The target is a coenzyme Q-binding protein COQ10 START domain-containing protein from Actinomycetes, possibly a single domain of it. Its site consists mainly of loops, adjoining strand residues and the start of a helix.

Target sequence: MALKESRDIVIEASPEEILDVIADFESMPQWSEPHQSAEVLATGHDGRPSQVRMKVKVAGITDEQVVAYTWADNVVSWTLVSSSQQKAQDGKYTLVPQGDATLVKFELVADPNVPLPGFVLKRAVKGTIDSATKALRQRVLEVKKGK

Starting minibinder, 77 residues: NPPHLVDMTPADLRKQLRTYTEAEAREFLAFARGEYDLQRRAGGSRELLDGIAERIDIIEAHIRNDPEWRRRNGLDQ

Predicted starting complex, target first:
Amino acid sequence: MALKESRDIVIEASPEEILDVIADFESMPQWSEPHQSAEVLATGHDGRPSQVRMKVKVAGITDEQVVAYTWADNVVSWTLVSSSQQKAQDGKYTLVPQGDATLVKFELVADPNVPLPGFVLKRAVKGTIDSATKALRQRVLEVKKGK
Amino acid sequence: NPPHLVDMTPADLRKQLRTYTEAEAREFLAFARGEYDLQRRAGGSRELLDGIAERIDIIEAHIRNDPEWRRRNGLDQ
């Protein structure tokens, strides 16, 4: 059964500053607890990663995945190429400028391939959403300060 | 199609159990027992069945004996 979740968060940075942090996948294990490793496999013409291999651990579940990324103005979206735990995952960040800040809209649809109790799946999705929003905000502001 | 339960190490399982409510822990125990029965009936290997049984034992021991978890869930009162 597919799980759909979304979360909005305001980050006190420009859309480009936020997209740069998201695109720096090899640093992601430093700030995103679920991400144990990340390796860029391919880069598109815009210089941003188009395929990334990741090892993700959430709620005790380890997923080794390859993800394909598409980048557009103020949008990054992705789909699974392969996964050890999921049939499908589709995600999207939509960035809406709000003066000196950006409204970041995170959306995730995931379809697990293994039997699990429903509460375990909900905990895994919540951990993913917290990393994708709260931890992202903290990282963006940290990077912005050091510039 | 290996069961997810044996992919979770004993250390990871214990870590996750400490975060569960009583209802969640008991639901997870029922799930683990169901996985054992399913794999046994499907002719699962001794190694697989022993791995599932080990996880069942960990869950049962946690519910019965983990003092911080039991206190937080009101089970020692």

All structures and binding outcomes here are computed predictions, and none comes from an experiment.

Initially, the binder's N-terminal loop lies against target Gly60, Ile61, Val114 and Leu116. Its first helix reaches target Lys57, Ala59, Gly60 and Arg123, while its second covers the hydrophobic patch of target Pro117, Phe119 and Val120.

## Round 1

T19Y with E27L gives a far poorer predicted binder. Binder Thr19 hydrogen-bonds to target Arg123 in the starting design, and binder Glu27 rests on target Phe119. The variant cannot be placed reliably, so disruption of the Arg123 bonds by the bulky tyrosine is only a possibility.

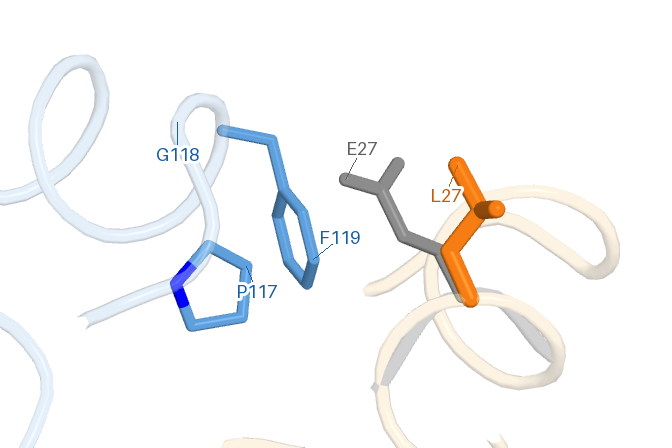
E27L is overlaid on the earlier pose near target Pro117 and Phe119, with the old side chain gray, the new one orange and target residues blue. The close-ups each come from a single predicted structure, whose polar contacts are dashed; only those that persist from model to model count as bonds in the text.

## Round 2

With T21R and F31Q, predicted affinity falls sharply. Binder Thr21 only grazes target Arg123 in the incumbent, the best design so far, whereas Phe31 in helix 2 sits against target Pro117. No dependable pose emerges, but losing an aromatic ring against proline or adding positive charge near arginine could each be costly.

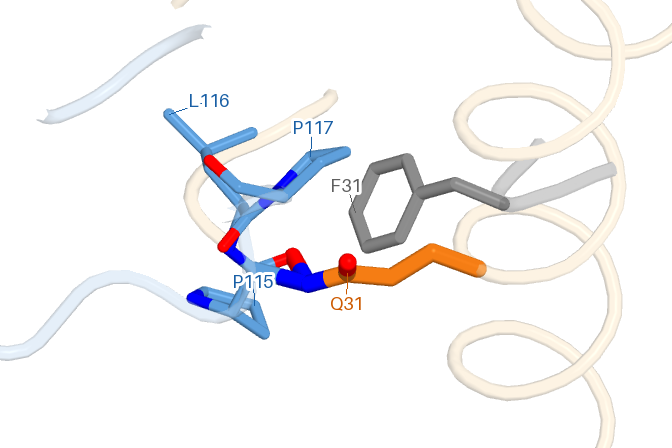
F31Q is shown beside target Pro115, Leu116 and Pro117.

## Round 3

Combining H4N and F31W greatly decreases predicted affinity. In the binder's loop, His4 lies against target Ile61, Val114 and Leu116, while Asn4 finds no lasting partner. Binder Trp31 keeps the contact with target Pro117, adds Leu116 and hydrogen-bonds to the Pro115 backbone. The loss in the loop may outweigh these gains.

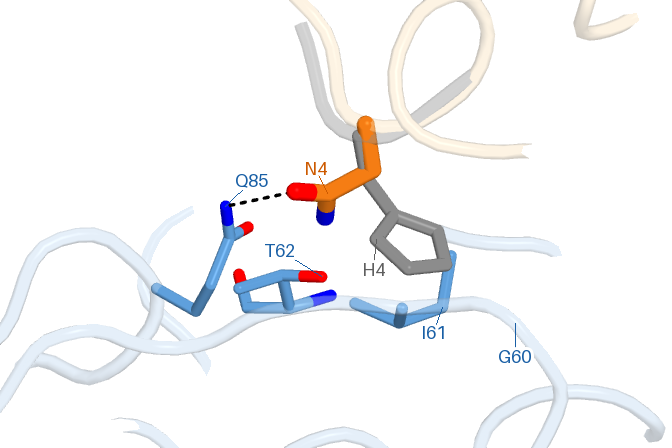
H4N appears near target Ile61 and Gln85, with the old binder overlaid on the new pose.

## Round 4

N1S, P2V and Q16E make a better predicted binder, which becomes the incumbent. Binder Ser1 only brushes target Val114, and binder Val2, like the proline, has no stable contact. In helix 1, Glu16 lies against target Ala59 and Gly60 as glutamine did, while binder His4 leaves target Ile61. These contacts do not explain the gain.

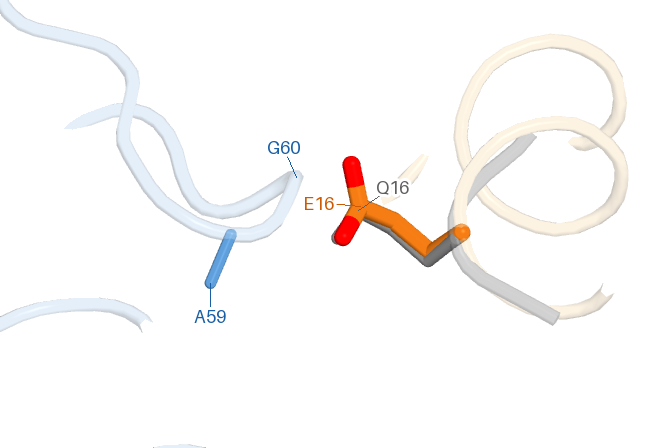
Q16E is shown with target Ala59 and Gly60.

## Round 5

After H4F, E24L and F28K, predicted affinity falls steeply, and the binding geometry is uncertain. The substitutions remove binder His4, now hydrogen-bonded to target Gln85, and binder Glu24, which forms a salt bridge with target Arg123. They also put a charge where binder Phe28 covers target Pro117, Phe119 and Val120, a nonpolar surface that probably suits lysine poorly.

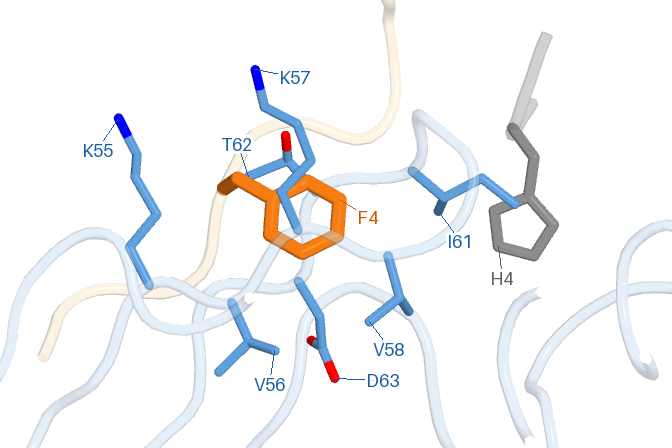
H4F is overlaid on the earlier pose, with target Lys57, Ile61 and Thr62 among the residues drawn.

## Round 6

The D12Q and T21V variant is a much poorer predicted binder. Neutral Gln12 in helix 1 loses the aspartate's salt bridge to target Lys57, and binder Val21 loses a marginal contact with target Arg123. Binder Glu16 pairs with Lys57 instead but leaves target Ala59, while binder Tyr20 trades Arg123 for a hydrogen bond to the Ala59 backbone. This rearrangement suggests that Asp12 helps position the helix.

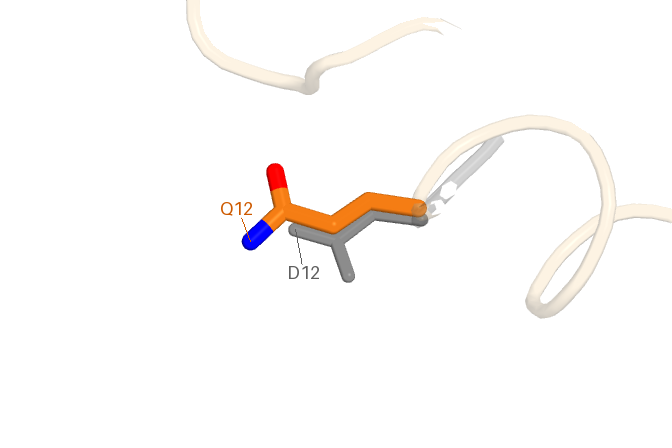
D12Q is shown with the old binder overlaid on the new pose and no target residue near enough to draw.

## Round 7

M8H, E27N and F31Y cause a large decrease in predicted affinity. In the incumbent, Met8 meets target Gly60, Glu27 lies across target Pro117 and Phe119, and Phe31 also touches Pro117. Greater polarity at positions 8 and 31 and shorter reach at 27 may weaken this packing, although there is no reliable pose to inspect.

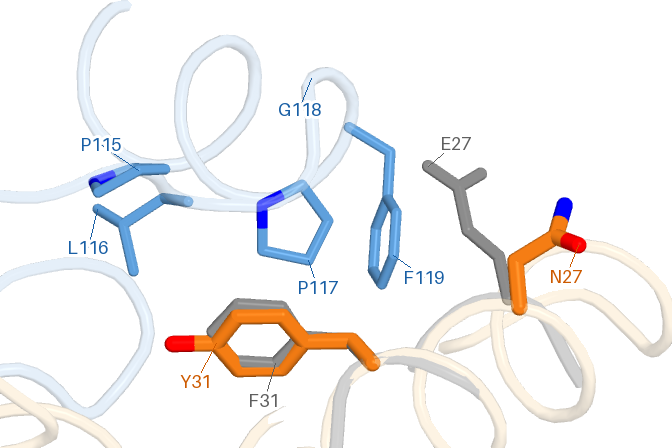
E27N and F31Y are overlaid on the earlier pose beside target Pro115 through Phe119.

## Round 8

With S1W and H4N, predicted affinity decreases. Binder Trp1 gains packing against target Val114 and a hydrogen bond to the Ser84 backbone. Binder Asn4 retains contact with target Val114 and Leu116 and the hydrogen bond to Gln85, but no longer packs against that glutamine. The smaller side chain may fill the space less well, though a cost from tryptophan cannot be excluded.

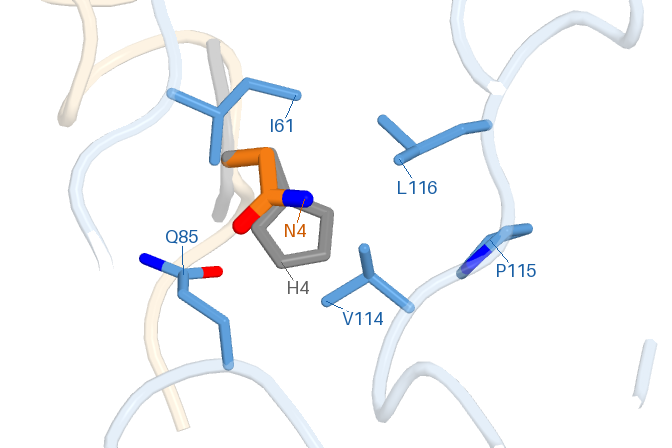
H4N is shown among target Ile61, Gln85, Val114 and Leu116.

## Round 9

F28I and F31A yield a poorer predicted binder. In helix 2, Ile28 keeps target Phe119 but loses Pro117 and Val120, and Ala31 scarcely reaches Pro117. Replacing both rings with smaller side chains probably leaves the patch insufficiently covered, even though both remain nonpolar.

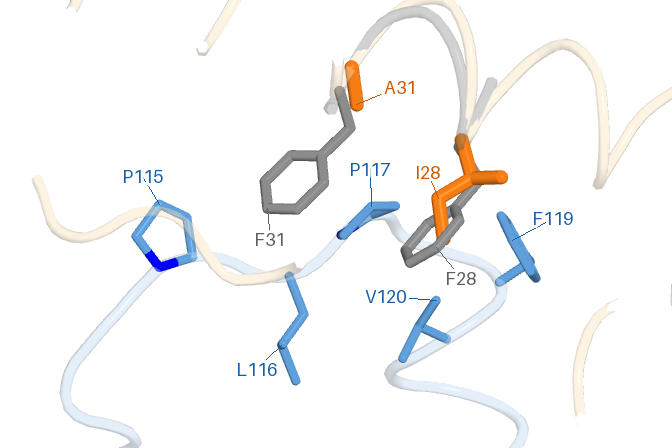
F28I and F31A are shown with target Pro117, Phe119 and Val120.

## Round 10

Under M8R, E24D and F31V, predicted affinity falls a long way, and no trustworthy pose results. Binder Arg8 brings charge to the position beside target Gly60. Binder Asp24 keeps its charge but may be too short to pair with target Arg123, and binder Val31 offers target Pro117 less surface than phenylalanine does.

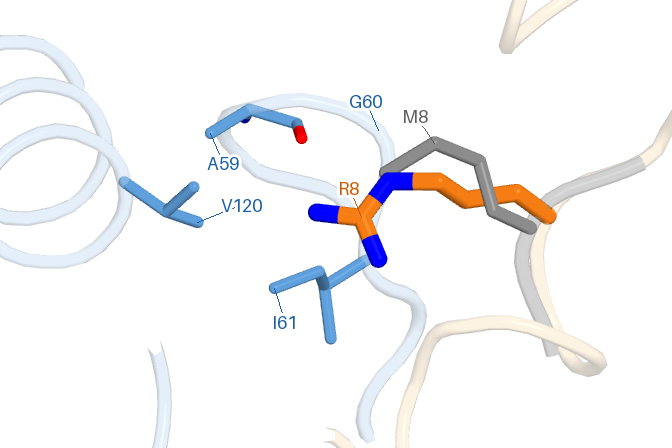
M8R is overlaid on the earlier pose near target Ala59, Gly60, Ile61 and Val120.

## Round 11

With H4P and R64A, predicted affinity rises, and both are carried forward. Binder Pro4 gives up the hydrogen bond to target Gln85 and nestles against Ile61, Val114 and Leu116. The binder's Val2 backbone takes over from its Asp7 in bonding to Gln85, while its Phe28 loses target Pro117.

Proline plausibly stiffens the loop while matching its nonpolar neighbors. Position 64 in helix 3 has no stable target contact before or after, but its contribution cannot be separated.

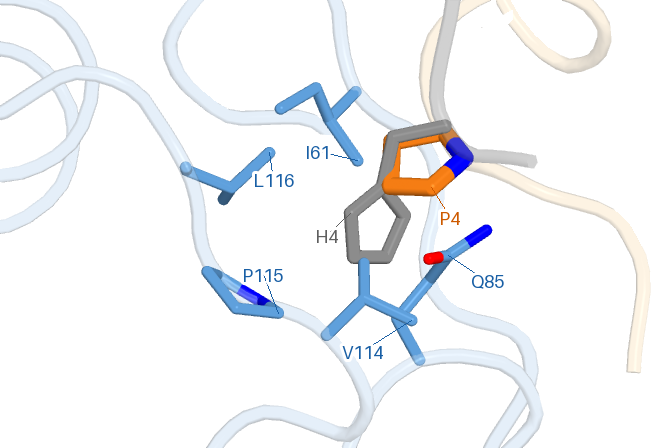
H4P is shown among target Ile61, Gln85, Val114 and Leu116.

## Round 12

P4N, M8L and E16L produce a far poorer predicted binder. Binder Asn4 hydrogen-bonds to target Gln85 but loses Leu116, and the binder's Val2 backbone again yields its Gln85 bond to Asp7. Binder Leu8 keeps methionine's contacts, whereas binder Leu16 retains target Ala59 without Gly60. A looser loop and thinner packing along helix 1 could both contribute.

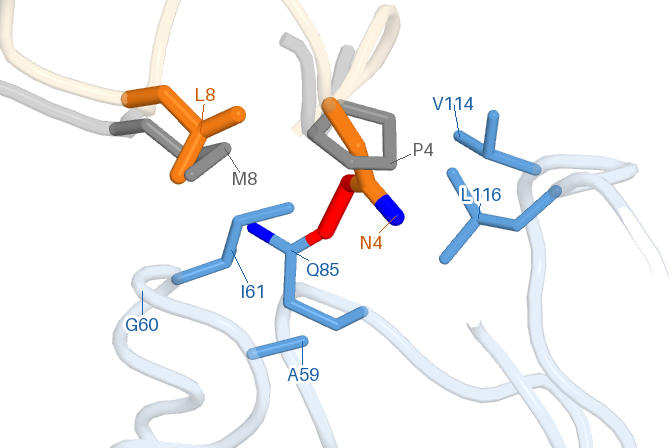
P4N and M8L are shown with target Gly60, Ile61, Gln85 and Val114.

## Round 13

Pairing M8K with T19Y sharply decreases predicted affinity. Binder Lys8 exchanges packing against target Gly60 and Ile61 for a hydrogen bond to the Gly60 backbone. Binder Tyr19 loses threonine's hydrogen bonds to target Arg123, and binder Glu16 leaves target Ala59 and Gly60. New bonds to the backbones of target Ser84 and Gly118 apparently cannot compensate.

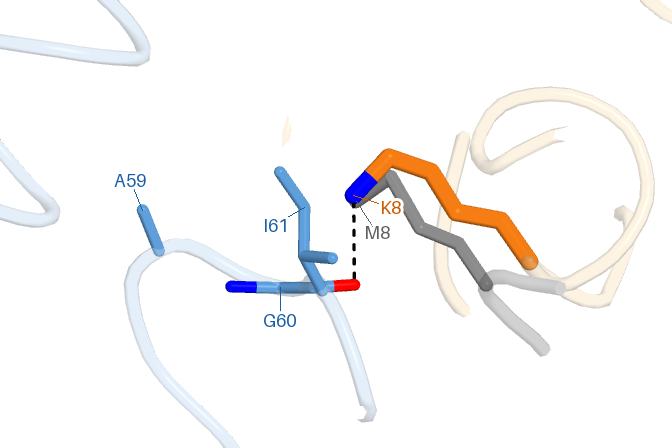
M8K is shown beside target Ala59, Gly60 and Ile61.

## Round 14

V2L and E27M bring a steep fall in predicted affinity, and the binder shifts on the target. Its residue 2, previously bonded to target Gln85, now meets Lys122, Arg123 and Lys126. Its residue 27 moves from target Pro117 and Phe119 to Ile61 and Leu116. The added hydrophobic surface may encourage a different arrangement at the expense of established contacts.

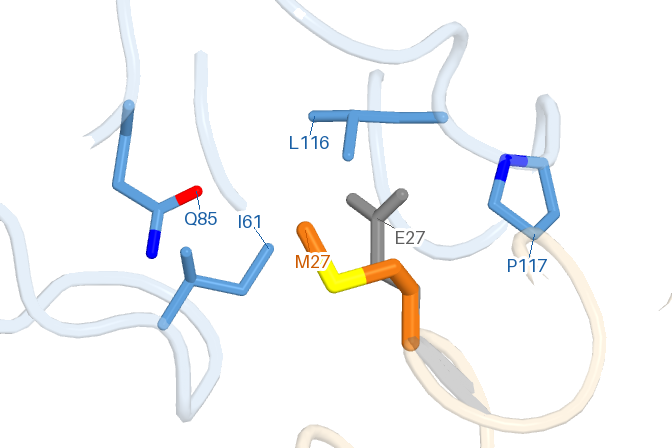
E27M appears near target Ile61, Leu116 and Pro117, with the old binder overlaid on the new pose.

## Round 15

With D7A and F31W, predicted affinity increases greatly, making this variant the incumbent. Where binder Asp7 only skimmed target Thr62 and Gln85, Ala7 forms a backbone-to-backbone hydrogen bond with Thr62. Binder Val2 gains a similar bond with target Ser84.

Binder Trp31 keeps target Pro117, extends to Leu116 and bonds to the Pro115 backbone, presumably through the indole NH that phenylalanine lacks. The same tryptophan contacts accompany a large loss alongside H4N in round 3, so any benefit seems to depend on the binder's loop.

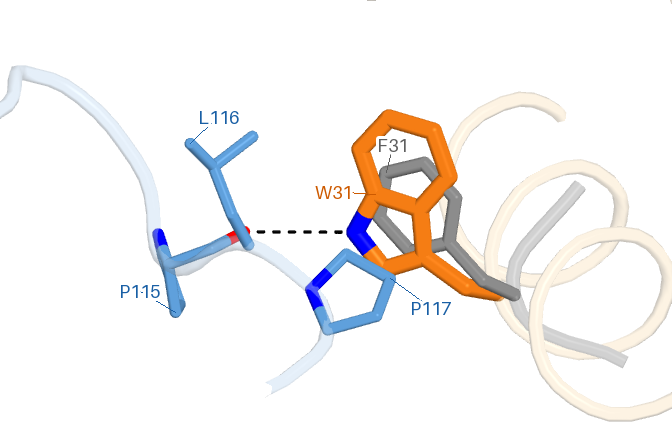
F31W is shown beside target Pro115, Leu116 and Pro117.

## Round 16

M8A plus E24F is a much poorer predicted binder, with no well-defined pose. Alanine lacks the reach of binder Met8 toward target Gly60 and Ile61, and phenylalanine cannot replace the salt bridge from binder Glu24 to target Arg123. Either loss could be responsible.

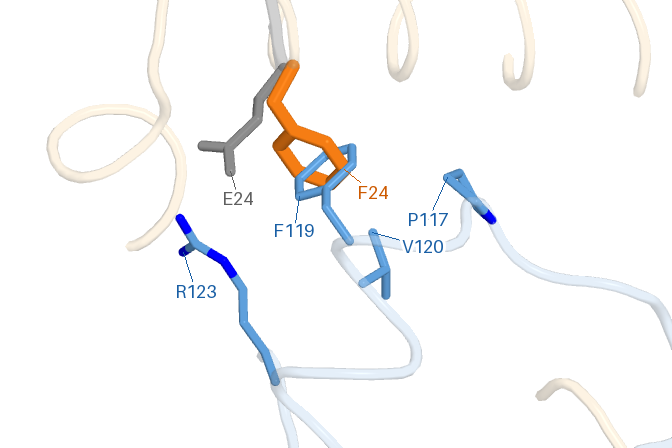
E24F is overlaid on the earlier pose near target Phe119 and Arg123.

## Round 17

Following E27Y and F28Q, predicted affinity decreases greatly. In the incumbent, Glu27 lies over target Pro117 and Phe119, and Phe28 over target Phe119 and Val120. Tyrosine may crowd this patch and polar glutamine may cover it poorly, but the variant's placement is too uncertain to tell.

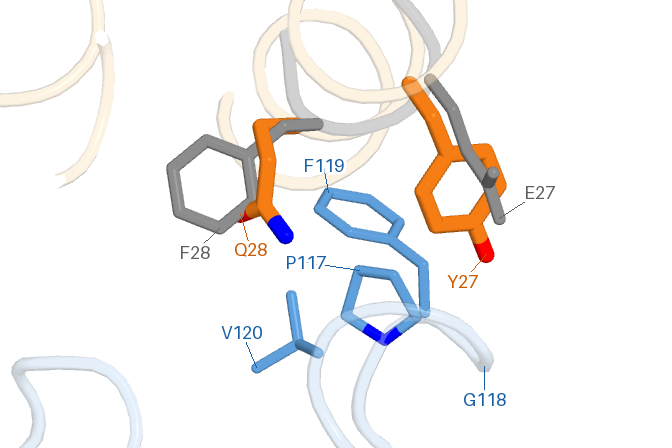
E27Y and F28Q are overlaid on the earlier pose beside target Pro117 through Val120.

## Final design

The best design comes from round 15 and is a far better predicted binder than the start, with a confidently modelled interface. It carries N1S, P2V, H4P, D7A, Q16E, F31W and R64A.

Final sequence: SVPPLVAMTPADLRKELRTYTEAEAREFLAWARGEYDLQRRAGGSRELLDGIAERIDIIEAHIANDPEWRRRNGLDQ

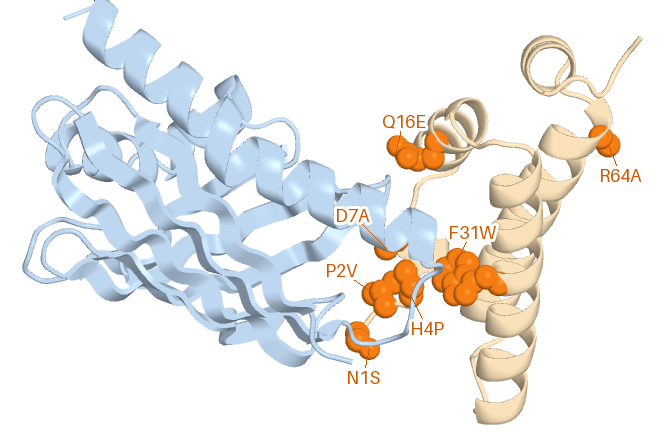
The final complex shows the target in pale blue and the binder in pale orange, with side chains that differ from the start as orange spheres.

## What the predictions favor

The predictions favor a largely nonpolar binder loop, with Pro4 against target Ile61, Val114 and Leu116, and Met8 against target Gly60 and Ile61. The backbones of binder Val2 and Ala7 tie this loop to target Ser84, Gln85 and Thr62. Over the target's Leu116 to Val120 patch, they favor large aromatics, namely binder Tyr20, Phe28 and Trp31, with Glu27 alongside. Polar anchors complete the interface: binder Asp12 pairs with target Lys57, and binder Thr19 and Glu24 hold target Arg123.

The predictions disfavor small or polar replacements at binder positions 28 and 31, asparagine at 4, positive charge at 8, tyrosine at 19, and replacing the acids at 12, 24 or 27. Because every round combines substitutions, each of these preferences is an inference.